# Editing a nanobody against a RelE family toxin

One glutamate stood out in this site. It sat on a helix of the target, where one loop of the nanobody met it with hydrogen bonds and another with an aromatic ring. The target was a type II toxin-antitoxin system RelE family toxin from Ferroplasma acidiphilum. Every structure and outcome here was predicted by computer, and none was tested at the bench.

The target: MTFEIVLTNEAENFIKKCDKDIRNRILKSIRRLEDDPEIEKPLTSILTGLWSLRIVDYRAIYQIKNNKLTVVVIKIGHRKNVY

The starting nanobody: EVQLVESGGGLVQAGDSLRLSCTASGRDSGPSTMAWFRQAPGKEREFVSVINRLLGTTDYADSVRGRFSISADSAKNTVYLQMNSLKPEDTAVYYCAVVQFRLRPRGLSVSKVDHWGQGTQVTVSS

Co-folded model of the target and the binder:
């Protein structure tokens, strides 16, 4: 099944401020979640229920809504600052 | 707060064309994913079309596919709905809507809408 990718306002604002090349790279990586939302390992502890997609120097924090076939990308940031 | 203002509605005859506009205000960048819905008398509000303005991706309800075209003005926070080959069945109040950013938008239910416009009446006489 193919998952729908939805971004929060925070995540949307981040990619709008990126250079076009960086934005395209991030979105290309995020599209991989459409077919395989569990491509990475889930986060643990206080971040249980969330996932992190590695995108070179960036990270996308997301939640999988299996009952709605939806991936909600909550936040995107540079790997040093995202958590 | 986002405010949506629709315009361009009116009375036309079957086979005519009409172009609706929706301008979003209240933020500098404006929302990327915007949609049109419509509500005919005595019916539920239904999805018509959606666009992600950042990516250019679109979708349409089957009933309007091939006749309606959604587009955006890259210089403005404005989306358009070009309605061609209008039919009496297209008579409705048309609403502009804002939804969360969707990478590849598809048909939407009303429950997904964050903000509605006031609506503009389109009447197609036979």
């Amino acid at each position: 099944m193919t998952f729908e990718i939805v971004l929060t306002n925070e995540a949307e604002n981040f990619i709008k401020k990126c250079d076009k090349d960086i934005r395209n790279r991030i979105l290309k990586s995020i599209r991989r979640l459409e077919d395989d939302p569990e491509i990475e390992k889930p986060l643990t502890s206080i971040l249980t229920g969330l996932w992190s997609l590695r995108i070179v120097d960036y990270r996308a924090i997301y939640q999988i809504k299996n009952n709605k076939l939806t991936v909600v990308v909550i936040k995107i940031g540079h790997r040093k600052n995202v958590y | 707060e986002v405010q949506l203002v629709e315009s361009g509605g009116g009375l036309v005859q079957a086979g005519d064309s009409l172009r609706l506009s929706c301008t979003a205000s209240g933020r500098d960048s404006g929302p990327s994913t915007m949609a049109w819905f419509r509500q005919a008398p005595g019916k539920e509000r239904e999805f018509v079309s959606v666009i992600n303005r950042l990516l250019g991706t679109t979708d349409y309800a089957d009933s309007v596919r091939g006749r309606f075209s959604i587009s955006a003005d890259s210089a403005k926070n404005t989306v358009y709905l070009q309605m061609n080959s209008l039919k009496p069945e297209d008579t409705a109040v048309y609403y502009c809507a804002v939804v969360q950013f969707r990478l590849r938008p598809r048909g939407l239910s009303v429950s997904k809408v964050d903000h509605w416009g006031q609506g503009t009446q389109v009447t197609v006489s036979s």

We number residues sequentially along each chain, without an antibody numbering scheme. That glutamate was Glu12, and the binder's CDR1 reached both it and nearby Lys16. CDR2 rested leucines on the target's Ile15, Arg23 and Leu27. CDR3 paired its backbone with the strand running from Glu4 to Leu7, and formed salt bridges to Glu4 and Glu34.

Each candidate was made from, and compared with, the best design so far, which we call the template.

## 1. Q100G

With Q100G, in CDR3, the modelled interaction got weaker. The glutamine had lain against the target's Val6, which glycine hardly reached. Losing that packing, and perhaps loosening the loop, probably explained the drop, and Gln100 stayed.

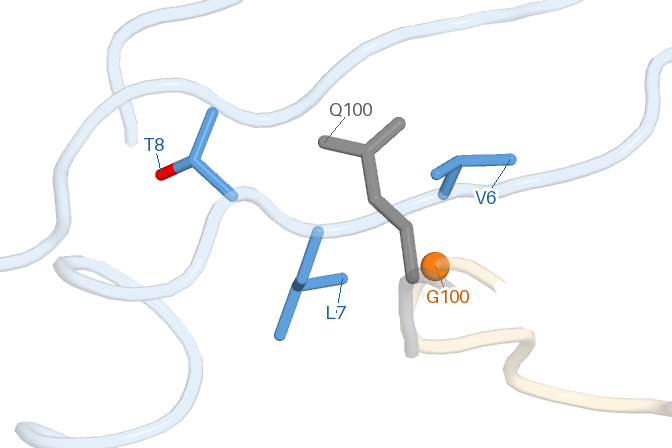
Q100G beside the target's Val6, Leu7 and Thr8, with the old side chain in gray, the new one in orange and target residues in blue. Each close-up shows one of several predicted models, with close polar atoms joined by dashes; the description keeps to bonds found in a majority of the models.

## 2. F101M

F101M, next along CDR3, was expected to be a stronger binder. Like phenylalanine, methionine made a backbone hydrogen bond with the target's Leu7 and packed against Leu7 and Glu12. It gave up Ile15, as did the binder's Leu54, while the binder's Leu103 lost Leu27.

Those losses did not explain a gain, though a flexible, nonpolar chain may have fitted more comfortably than a rigid ring. This candidate became the template.

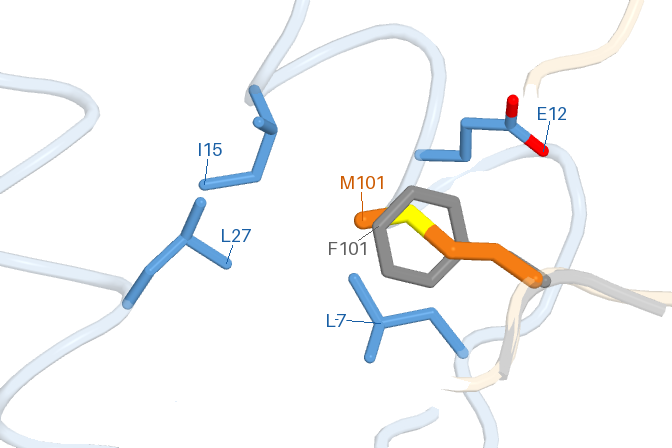
F101M with the target's Leu7, Glu12, Ile15 and Leu27.

## 3. P31R

The modelled interaction got stronger with P31R, in CDR1. Proline had only grazed the target's Glu12 and Lys16. Arginine formed a salt bridge with Glu12, packed against it and Asn9, and hydrogen-bonded to Asn13 and to both the side chain and backbone of Asn9.

Arginine's long reach and many hydrogen bond donors suit such a polar helix face, and they apparently outweighed the like charge of Lys16 nearby. The template now carried F101M/P31R.

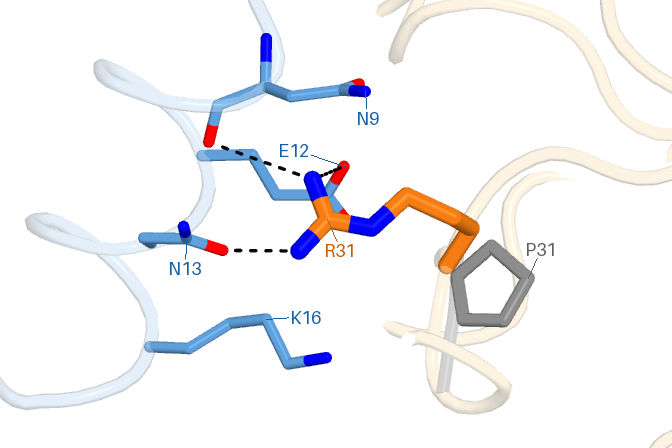
P31R with the target's Asn9, Glu12, Asn13 and Lys16.

## 4. L55D

L55D, in CDR2, left the modelled interaction about the same. Leucine had touched the target's Leu27, whereas aspartate found no lasting partner. Elsewhere, the binder's Lys112 was no longer near the like charge of the target's Lys68. The contact with Leu27 seemed to matter little, and the template was kept.

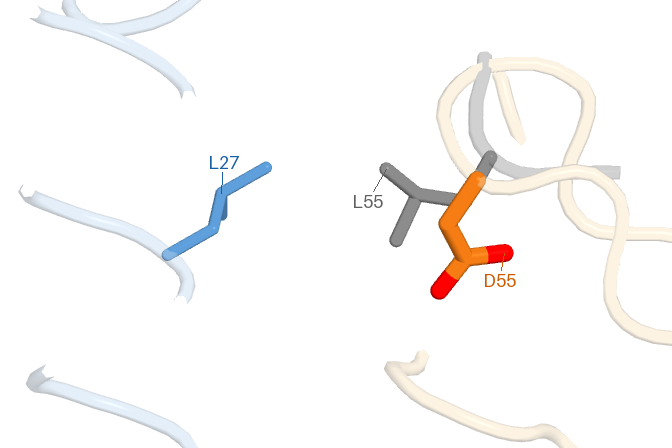
L55D near the target's Leu27.

## 5. L54K

One position earlier, L54K was expected to be a far weaker binder. Leucine had rested on the target's Arg23, but with lysine the complex could not be placed reliably, so there were no new contacts to read. A plausible cause was repulsion from Arg23 and the target's nearby Lys16. Leu54 remained.

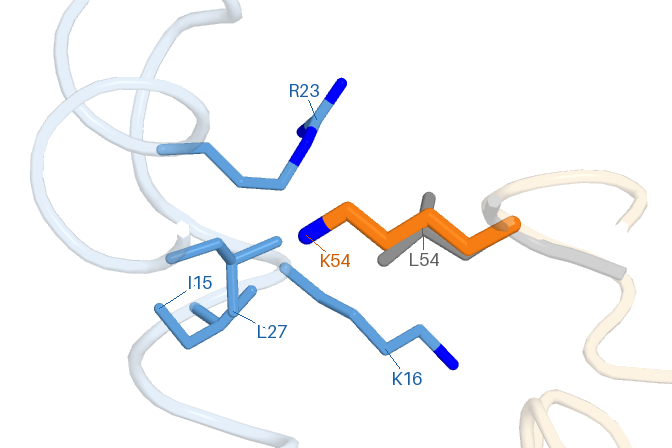
L54K, laid onto the template's pose, with the target's Ile15, Lys16, Arg23 and Leu27.

## 6. R106K

R106K, in CDR3, made no real difference to the modelled interaction. Arginine had brushed the target's Thr2, Phe3 and Glu4, and lysine brushed only Glu4. Swapping one positive side chain for another at the rim probably disturbed little, and we carried on with arginine.

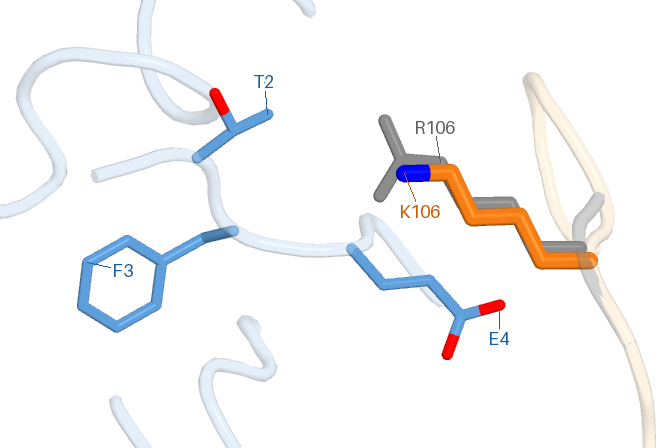
R106K near the target's Thr2, Phe3 and Glu4.

## 7. M101K

The modelled interaction got much weaker with M101K. Methionine had packed against the target's Leu7 and Glu12 while its backbone paired with Leu7. The lysine candidate yielded no trustworthy arrangement of the two proteins.

Lysine is about as long as methionine, and Glu12 might have looked like a partner for it. The likely problem was the cost of tucking a charge against nonpolar Leu7. Met101 was retained.

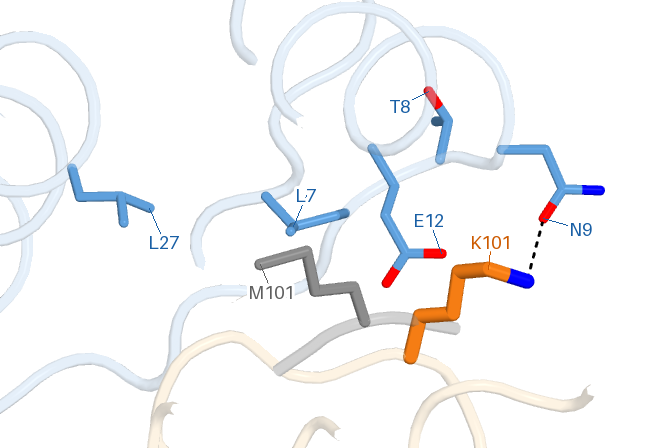
M101K with the target's Leu7, Thr8, Asn9, Glu12 and Leu27.

## 8. R102M

R102M, also in CDR3, was expected to be a weaker binder. Arginine had lain across the target's Glu4 and Val6 and formed a salt bridge with Glu4. Methionine kept only the packing on Glu4.

The binder's Lys112 left the target's Lys68 and bridged to Glu4, but this apparently did not make up the loss. Arginine seemed useful for both its charged tip and its long stem, and it stayed.

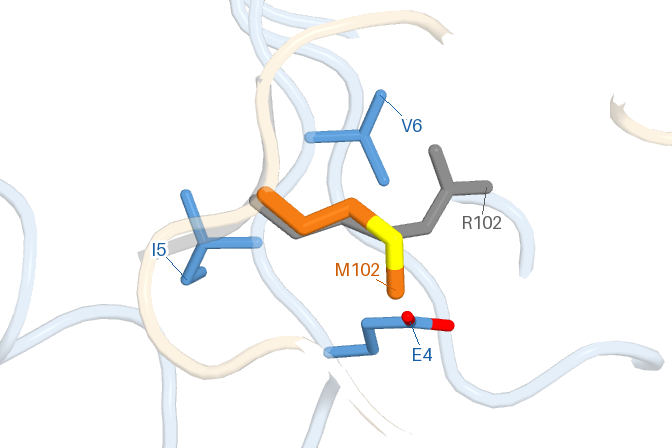
R102M with the target's Glu4, Ile5 and Val6.

## 9. R102D

With R102D, the modelled interaction got far weaker. Aspartate still packed against the target's Glu4 and Val6, but it set a negative charge beside Glu4 where a salt bridge had been.

The changes spread. The binder's Arg31 lost its hydrogen bonds to Asn13 and the Asn9 backbone, along with its packing on Glu12. The binder's Leu54 and Met101 gained Ile15, and its Lys112 bridged to Glu4. Repulsion may have nudged the whole nanobody out of position, and the edit was dropped.

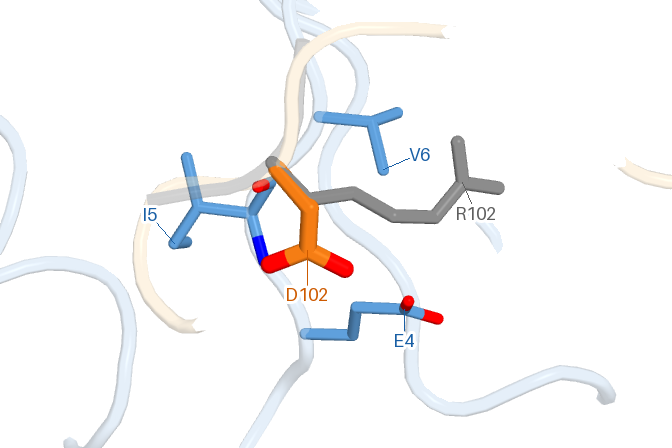
R102D with the target's Glu4, Ile5 and Val6.

## 10. G30S

Back in CDR1, G30S was expected to bind about as well as the template. Glycine's backbone had hydrogen-bonded to the target's Lys16. Serine preserved that bond and added one from its side chain, which perhaps gained little because water can serve an exposed lysine equally well. Gly30 stayed.

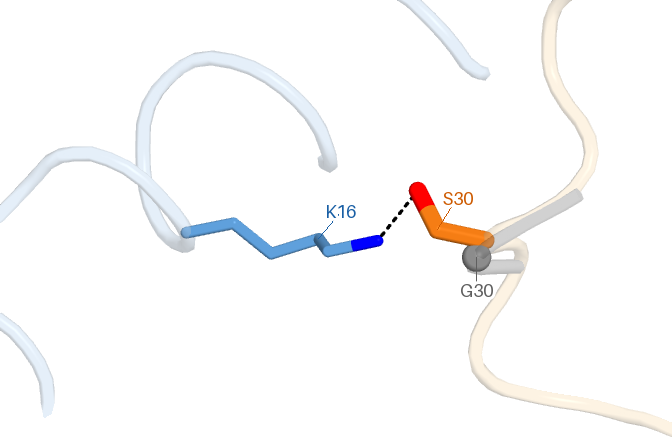
G30S beside the target's Lys16.

## 11. R102G

R102G gave a candidate expected to be a much weaker binder. Arginine's salt bridge and packing disappeared, and glycine only skimmed the target's Ile5 and Val6. The binder's Arg31 lost the same contacts as with R102D, while its Leu54 gained Ile15 and Lys16 and its Met101 gained Ile15.

Glycine carries no charge, so repulsion could not be the whole story at this position. A long side chain probably helped seat the loop on the strand. The template kept Arg102.

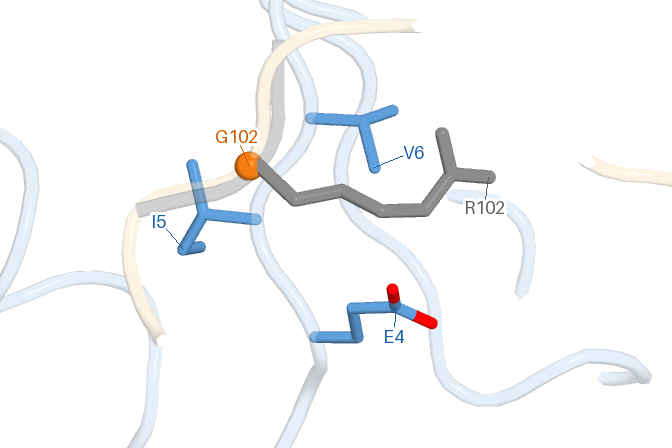
R102G with the target's Glu4, Ile5 and Val6.

## 12. R104D

The modelled interaction weakened sharply with R104D, in CDR3. Arginine had formed a salt bridge with the target's Glu34 while sitting near the target's own Arg31. Aspartate might have relieved that meeting of like charges, yet no dependable docking emerged. Losing the bridge and facing Glu34 with another acid presumably counted for more, so Arg104 remained.

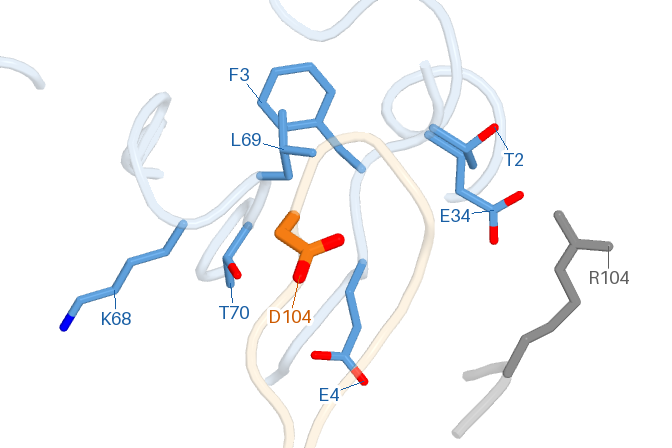
R104D, laid onto the template's pose, with target residues including Glu4, Glu34 and Lys68.

## 13. M101D

M101D was expected to be a far weaker binder. Methionine had been seated against the target's Leu7 and Glu12, and with aspartate the position of the nanobody became uncertain. A short acid would cover Leu7 poorly and could repel Glu12. Since lysine had also fared badly, this spot seemed to reject either charge, and methionine stayed.

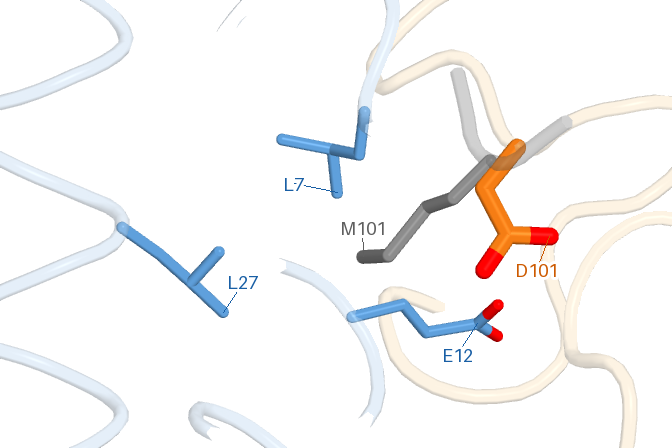
M101D with the target's Leu7, Glu12 and Leu27.

## 14. L55I

After L55I, the modelled interaction was essentially unchanged. Isoleucine leaned on the target's Leu27 as leucine had. Together with the aspartate result, this suggested a forgiving position in CDR2, and the template stood.

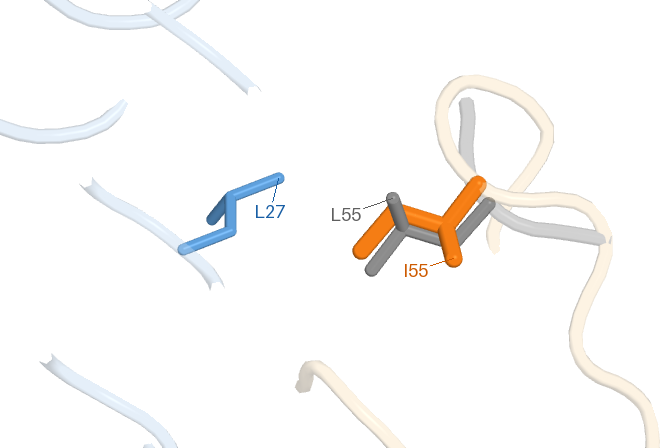
L55I beside the target's Leu27.

## 15. G30N

G30N neither strengthened nor weakened the modelled interaction appreciably. Asparagine kept glycine's backbone hydrogen bond to the target's Lys16 and added nothing further. A bond made through the main chain can survive a change of side chain, which probably explained the tie. The edit was not adopted.

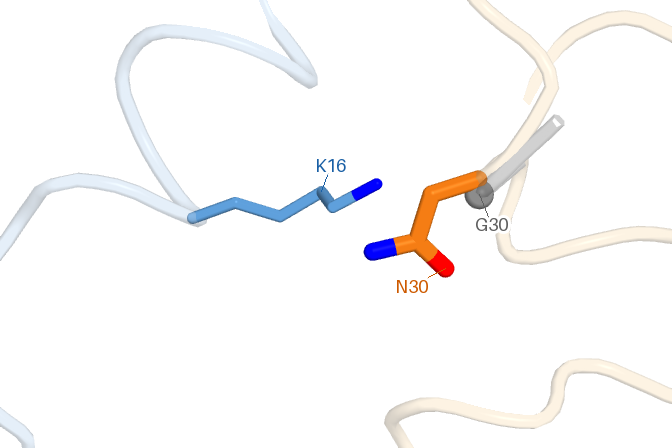
G30N beside the target's Lys16.

## 16. L54Q

The L54Q candidate was expected to bind much like the template. Glutamine made only glancing contact with the target's Arg23, where leucine had packed. Meanwhile the binder's Met101 gained Ile15 and its Leu103 lost Leu7.

A neutral polar residue was thus tolerated, which pointed to charge as the trouble with lysine here. Leucine was left in place.

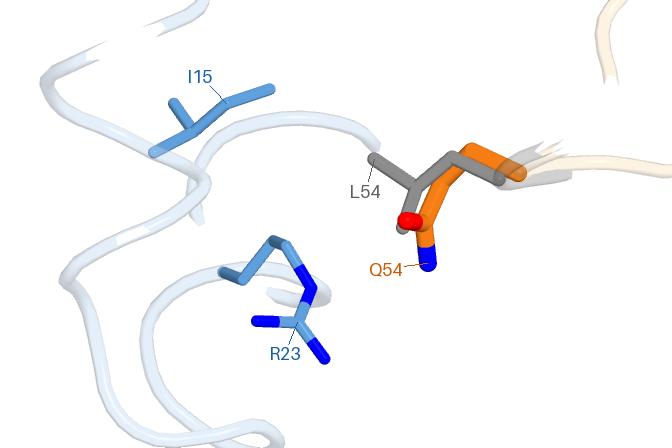
L54Q with the target's Ile15 and Arg23.

## 17. L54I

L54I also left the modelled interaction roughly where it was. Isoleucine gave up leucine's packing on the target's Arg23 and just grazed Leu27. That packing again looked dispensable, and the template did not change.

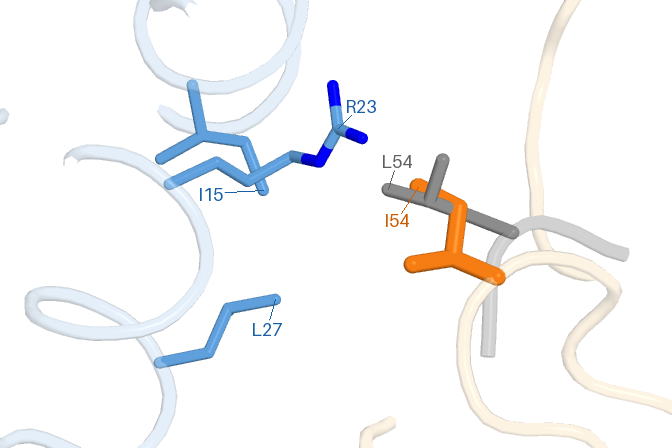
L54I with the target's Ile15, Arg23 and Leu27.

## 18. L103Q

With L103Q, in CDR3, the modelled interaction held about steady. Leucine had made a backbone hydrogen bond with the target's Ile5 and packed against its Ile5, Leu7 and Arg31. Glutamine lost the strand contacts, but packed on the target's Leu27 and Arg31 and hydrogen-bonded to the Leu27 backbone. The new hold on the helix may have offset the loss. Leu103 was kept.

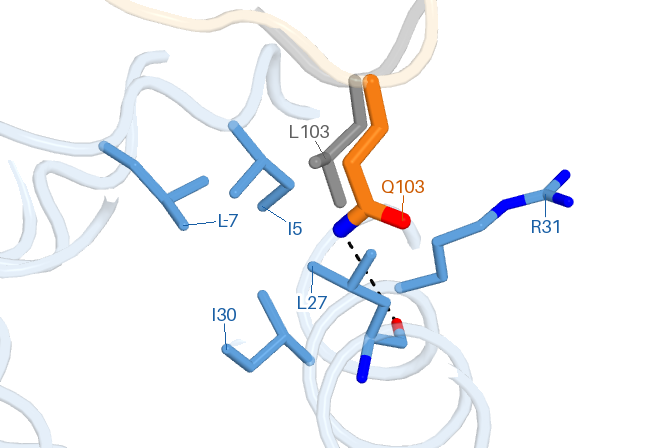
L103Q with the target's Ile5, Leu7, Leu27, Ile30 and Arg31.

## 19. G30D

G30D was expected to be neither a stronger nor a weaker binder. Aspartate retained the backbone hydrogen bond to the target's Lys16 and added a salt bridge with it. As with serine, the extra bond brought no clear benefit, possibly because it had to compete with water. Glycine remained.

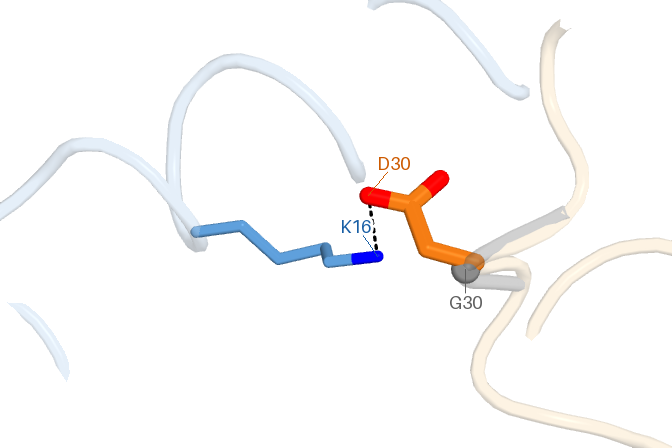
G30D beside the target's Lys16.

## What the predictions favored

The best design carried F101M/P31R. It was expected to be a far stronger binder than the starting nanobody, and its interface was predicted with confidence.

Its sequence: EVQLVESGGGLVQAGDSLRLSCTASGRDSGRSTMAWFRQAPGKEREFVSVINRLLGTTDYADSVRGRFSISADSAKNTVYLQMNSLKPEDTAVYYCAVVQMRLRPRGLSVSKVDHWGQGTQVTVSS

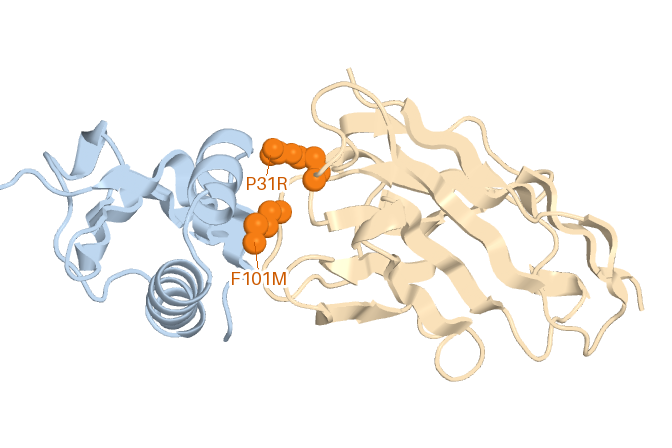
The whole final complex, with the target in pale blue, the binder in pale orange and the side chains changed by F101M/P31R as orange spheres.

The predictions favored a CDR3 laid along the target's Glu4 to Leu7 strand. Position 100 did better with a side chain covering Val6. Position 101 called for an uncharged, nonpolar residue against Leu7, with methionine ahead of phenylalanine. Arginine was preferred at 102, facing Glu4, and at 104, facing Glu34. In CDR1, arginine at 31 suited the target's polar patch of Asn9, Glu12 and Asn13.

Binder positions 30, 55, 103 and 106 accepted the replacements tried without gaining from them, and 54 accepted neutral ones. The changes to avoid, by these predictions, were either charge at 101, lysine at 54, an acid at 102 or 104, glycine at 100 or 102, and methionine in place of Arg102.